Designing a minibinder for an Hpt domain protein

A phenylalanine lies among aliphatic and acidic side chains at the binding site of the target, an Hpt domain protein from Rhodobacterales.

Target sequence: MIDWARVRELQDEIGADDFGEIVEVFMEEVEAAIGALPDADKGSELEELMHLIKGCAWNLGFRELGKLCAAGEAAAEAGNGGSVDIDAVMQAFEAAQKVFTEGLQEQRVA

Starting 86-residue minibinder: SRRRRERLERLRRLLEKLFERAEERAEREGEELREEIRRAVKIGKKAAENGDEEAAEEFEEYVRENGLPHLAVMIDLIESVLKLLQ

All structures and binding effects here are computed, not measured, and may be mistaken. Each step edits the parent sequence, the best design so far. Edited residues belong to the binder, and the residues they touch belong to the target.

Step 1. V73, in helix 4, rests against L10, F26 and N59. Is V73->P a gain or a loss for binding, in your view? Prediction: Seemingly a large gain, and the edit is kept. Proline retains L10 and trades the other contacts for I14. Its compact ring may fit this hydrophobic patch better and steady the start of the helix.

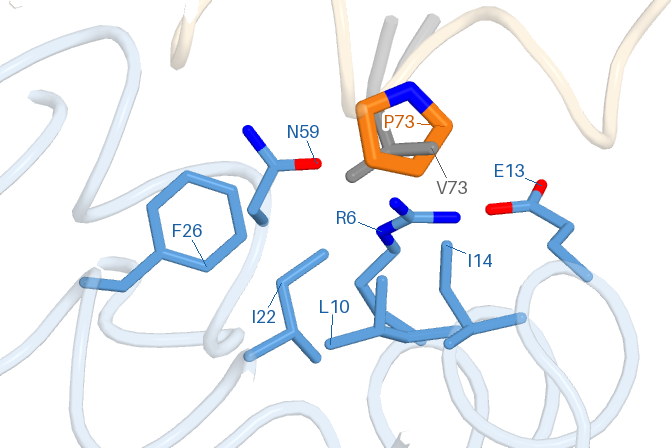
V73->P, with the old side chain gray, the new one orange, and target residues including L10, I14 and F26 blue. Each close-up shows one of several predicted models, with close polar atoms joined by dashes; only those that persist from model to model count as bonds in the text.

Step 2. R21, in helix 1, forms a salt bridge with D18. Does R21->H reduce the binder's hold on the target? Prediction: Yes, greatly, so the parent sequence stands. Histidine offers D18 only a hydrogen bond, and some packing elsewhere disappears. It probably lacks the reach and charge that suit this acidic edge.

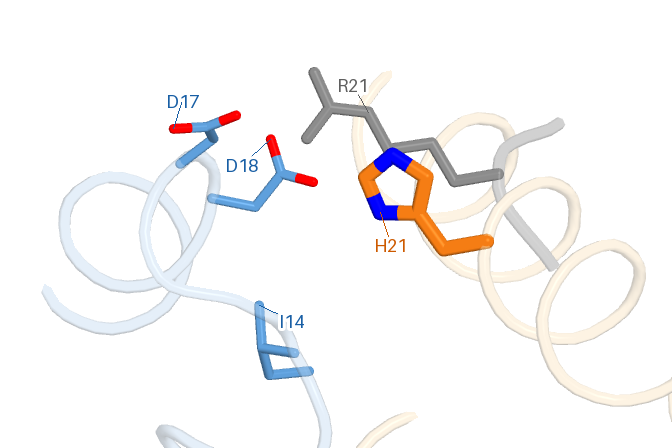
R21->H beside target I14, D17 and D18.

Step 3. In helix 4, D76 touches G55 and hydrogen-bonds to N59, S80 touches E29, and K83 meets E48 and L52. The terminal Q86 grazes E48. Tighter or looser binding after D76->T, S80->I, K83->R and Q86->R? Prediction: Tighter, and all four carry forward. T76 adds F26 and C56, I80 adds L52, and R83 adds L49, while R86 still only grazes E48. Broader hydrophobic packing is the likely reason, though no single edit can be credited.

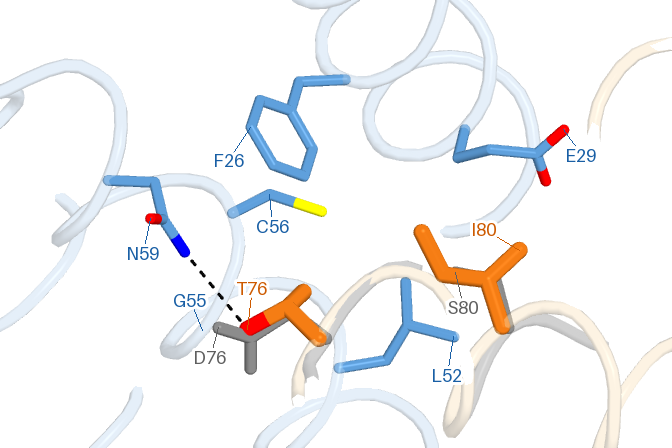
D76->T and S80->I near target F26, E29, L52 and N59.

Step 4. The loop residue H70 brushes E13, L77 in helix 4 lies against I22 and F26, and R83 meets E48, L49 and L52. Would H70->Y, L77->Y and R83->T make a stronger or a weaker candidate? Prediction: Much weaker, it seems, and none is kept. Y70 has no stable contact, Y77 adds I14, and T83 retains only L52. Burying a hydroxyl among nonpolar residues and losing the E48 salt bridge may both be costly.

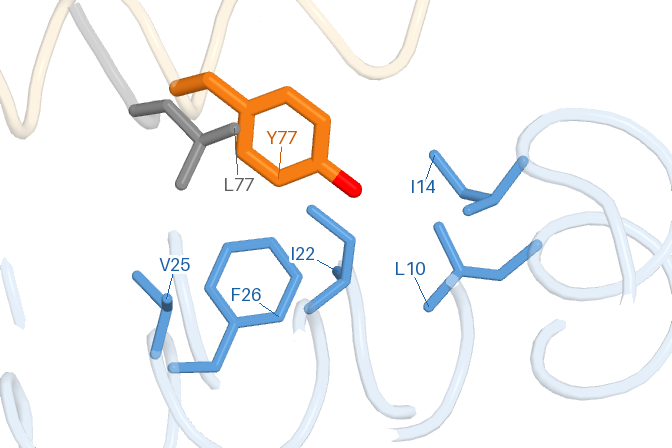
L77->Y among target I14, I22 and F26.

Step 5. R7, in helix 1, pairs with E29. In helix 4, E79 hydrogen-bonds to H51 and L84 skims E29, while R86 beyond it grazes E48. Would you call R7->Q, E79->R, L84->V and R86->K a gain or a loss? Prediction: Seemingly a wash, so the parent sequence stays. Q7 hydrogen-bonds to E29, R79 leans on H51, V84 has no steady partner, and K86 pairs with E48. That new salt bridge may offset those lost at binder positions 7 and 21.

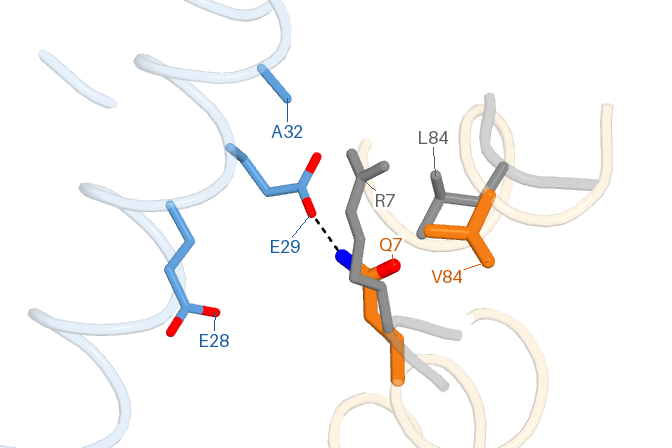
R7->Q and L84->V near target E28, E29 and A32.

Step 6. R10, in helix 1, forms salt bridges with E21, E24 and E28 and touches V25. L77 meets I22 and F26, and R83 meets E48, L49 and L52. Do R10->Y, L77->F and R83->K reduce the hold? Prediction: Yes, and they are dropped. Y10 reaches only E21, F77 only I22, and K83 only L52. The lost salt bridges plausibly matter on such an acidic surface.

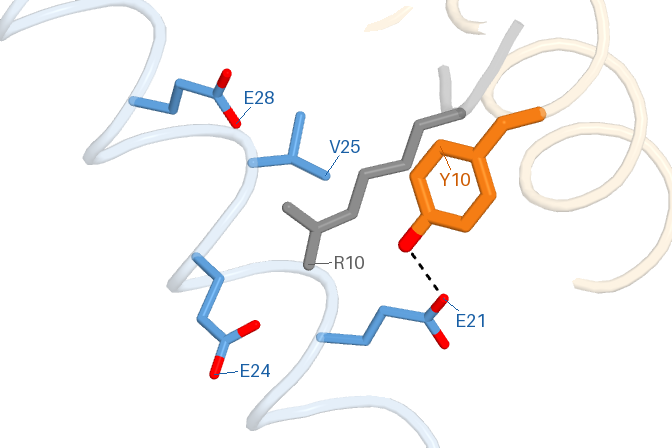
R10->Y facing target E21, E24, V25 and E28.

Step 7. A72, in helix 4, has no lasting target contact. Tighter or looser after A72->N? Prediction: Neither, really, and alanine stays. Asparagine finds no partner either, probably because this position lies outside the interface.

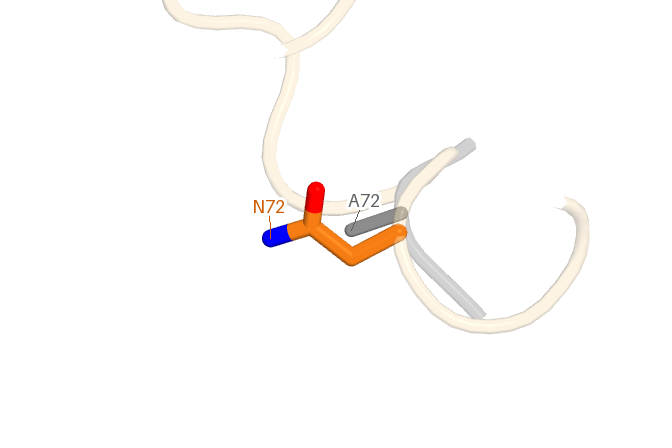
A72->N, with no target residue near enough to draw.

Step 8. Along helix 1, R7 pairs with E29, K17 pairs with D18 and E21, and L18 touches I14 and D18. Would R7->W, K17->R and L18->Y make a stronger or a weaker candidate? Prediction: Weaker, it seems, so they are discarded. W7 lies on V25 and E28 and hydrogen-bonds to E29, R17 keeps both salt bridges, and Y18 meets E13 and I14. Binder P73 loses those same two partners, suggesting that the tyrosine may crowd it.

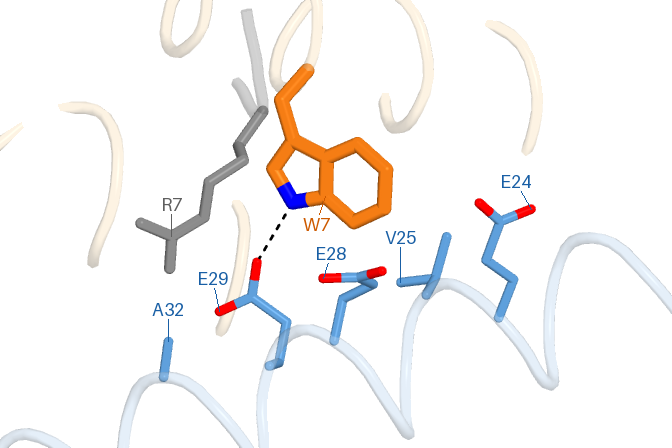
R7->W beside target V25, E28 and E29.

Step 9. A56, in helix 3, does not engage the target. Is A56->G a gain or a loss? Prediction: Seemingly neither, leaving the parent sequence unchanged. Glycine makes no stable contact either, and the helix apparently tolerates its flexibility.

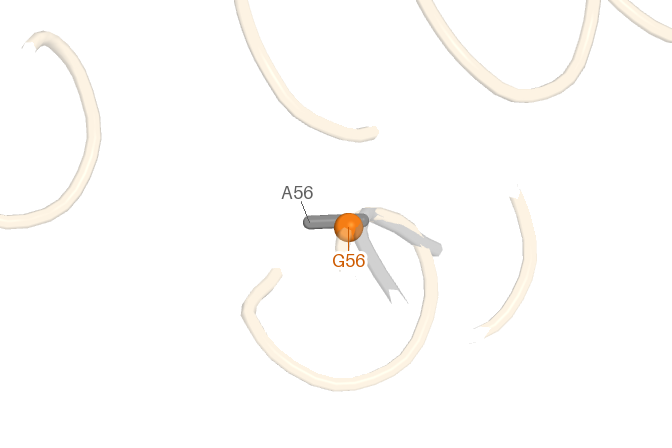
A56->G, with no target residue in drawing range.

Step 10. R7 pairs with E29, R10 meets E21, E24, V25 and E28, and L77 touches I22 and F26. Do R7->E, R10->K and L77->F reduce the hold? Prediction: Yes, sharply, and none is adopted. E7 sits near E28 and E29, K10 keeps a salt bridge only to E24, and F77 adds V25. Repulsion between glutamates probably compounds the loss of charge pairing.

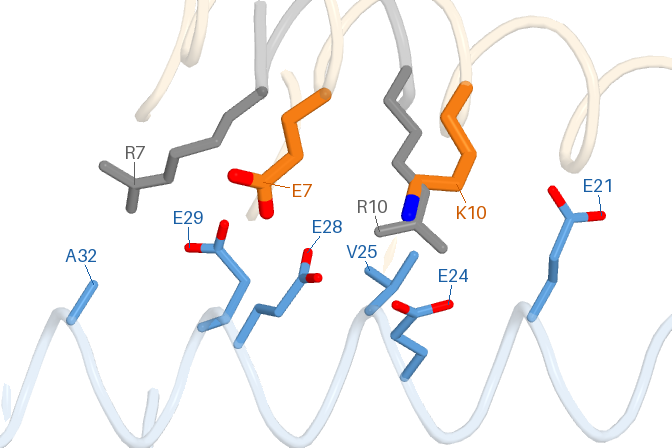
R7->E and R10->K opposite target E21, E24, E28 and E29.

Step 11. R7 pairs with E29, L84 skims it, and L33 in helix 2 has no target partner. Tighter or looser after R7->Y, L33->V and L84->T? Prediction: Tighter, and all three join the parent sequence. Y7 both lies against E29 and hydrogen-bonds to it, while V33 and T84 make no lasting contact. The tyrosine may make up for the lost salt bridge, but the contacts cannot show which edit helps.

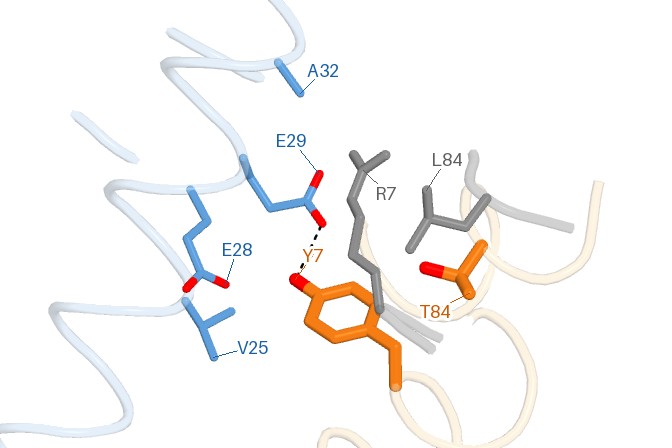
R7->Y and L84->T near target V25, E28 and E29.

Step 12. L14, in helix 1, touches E21 and I22, and R21 touches I14 and G15. L77 meets I22 and F26, and R83 meets L52. Would L14->I, R21->N, L77->Y and R83->F make a stronger or a weaker candidate? Prediction: Far weaker, it seems, so the parent sequence stands. The new isoleucine loses I22, N21 hydrogen-bonds to D18 instead of packing, Y77 trades F26 for V25, and F83 keeps L52. Binder T76 also loses F26, so poorer coverage of the hydrophobic patch is a likely cause.

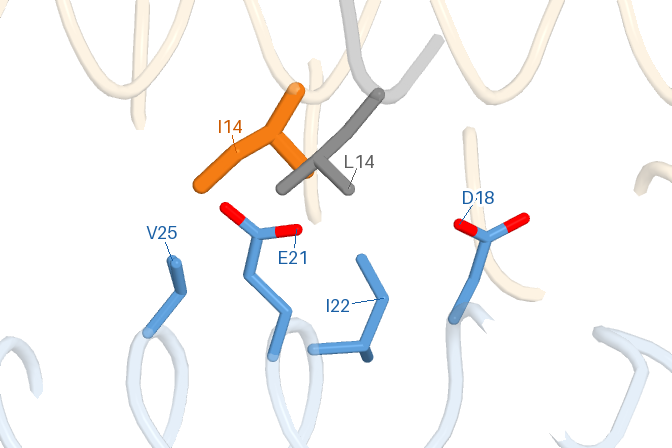
L14->I beside target D18, E21, I22 and V25.

Step 13. L11, in helix 1, rests on V25, P73 on L10 and E13, and R83 on L52. Are L11->Y, P73->N and R83->F together a gain or a loss? Prediction: Seemingly a large loss, and they are set aside. Y11 gains a hydrogen bond to E29 as binder Y7 loses its own. N73 keeps L10 and hydrogen-bonds to E13, while F83 only brushes L49 and L52. The new bonds may not repay the loss of proline's shape and arginine's packing.

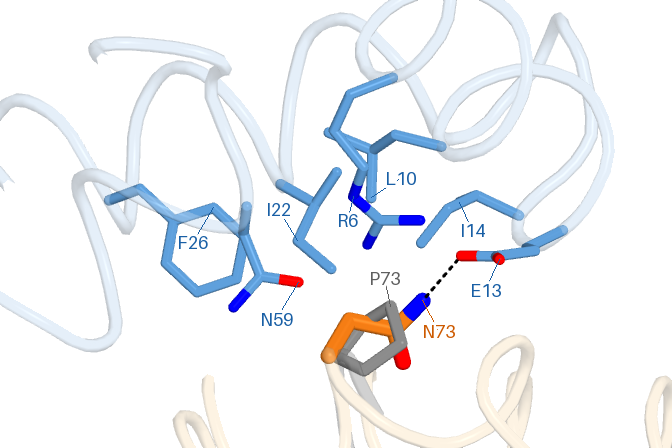
P73->N near target L10, E13 and I14.

Step 14. H70 touches E13, P73 touches L10 and E13, and E79 hydrogen-bonds to H51. Do H70->S, P73->A and E79->D reduce the hold? Prediction: Yes, so none carries forward. S70 hydrogen-bonds to E13 and the A73 backbone to N59, but the L10 contact goes and the shorter D79 scarcely reaches H51. Those losses seem to outweigh the added polar contacts.

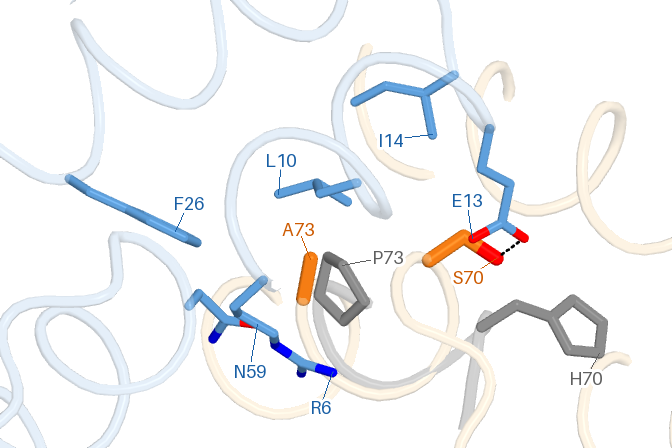
H70->S and P73->A near target L10, E13 and N59.

Step 15. R25, in helix 1, lightly contacts D12 and E13. Tighter or looser after R25->L? Prediction: Tighter, and the edit is kept. Leucine's own contacts are just as faint, but binder R21 and R28 now form salt bridges with D12. Removing the charge between these arginines may let them settle against the target.

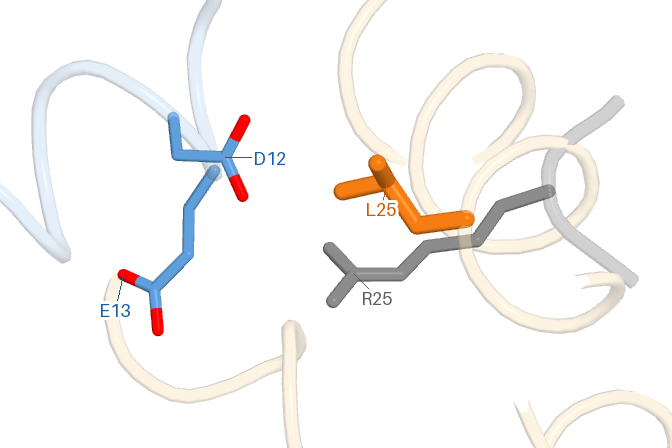
R25->L beside target D12 and E13.

Step 16. R21 pairs with D12, hydrogen-bonds to its backbone, and lies along I14 and G15. Would R21->Q make a stronger or a weaker candidate? Prediction: Weaker, it seems, so arginine stays. Glutamine hydrogen-bonds to D18 and the I14 backbone, but both salt bridges to D12 vanish. As in step 2, a long, positive side chain appears to suit this position.

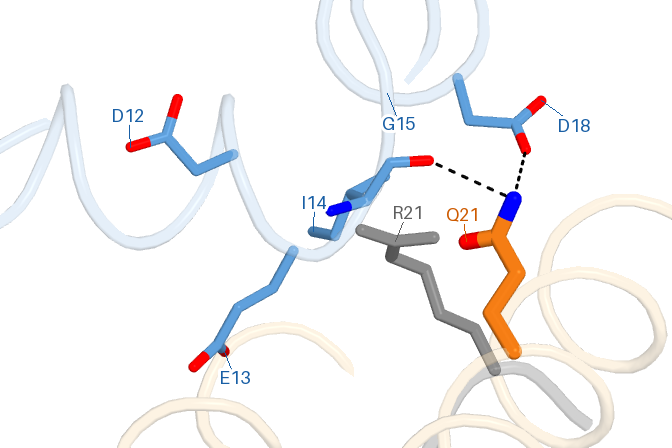
R21->Q among target D12, I14, G15 and D18.

The best design comes from step 15 and is predicted to bind far better than the start. It carries R7->Y, R25->L, L33->V, V73->P, D76->T, S80->I, K83->R, L84->T and Q86->R.

Final sequence: SRRRREYLERLRRLLEKLFERAEELAEREGEEVREEIRRAVKIGKKAAENGDEEAAEEFEEYVRENGLPHLAPMITLIEIVLRTLR

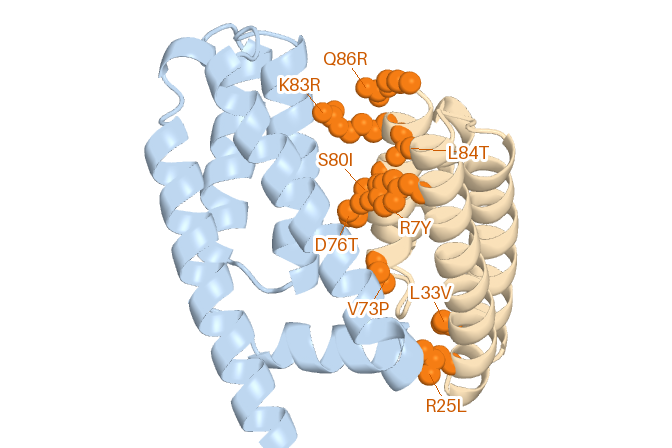
The final complex, with the target pale blue, the binder pale orange, and side chains that differ from the start as orange spheres.

The predictions favor compact side chains over the target's hydrophobic patch of L10, I14, I22, F26 and L52. Proline at binder position 73 has the clearest support, while T76, I80 and R83 are supported as part of a group. Binder leucines 11, 14, 18 and 77 complete the packing.

Around that patch, the predictions favor binder arginines at 10, 21 and 28 facing the target's acids, with only 21 tested alone, and leucine over arginine at 25. Binder Y7 and E79 supply hydrogen bonds to target E29 and H51. The predictions disfavor shorter, uncharged replacements at binder position 21 and, on the evidence of combined edits, an acid at 7 or an aromatic ring at 77.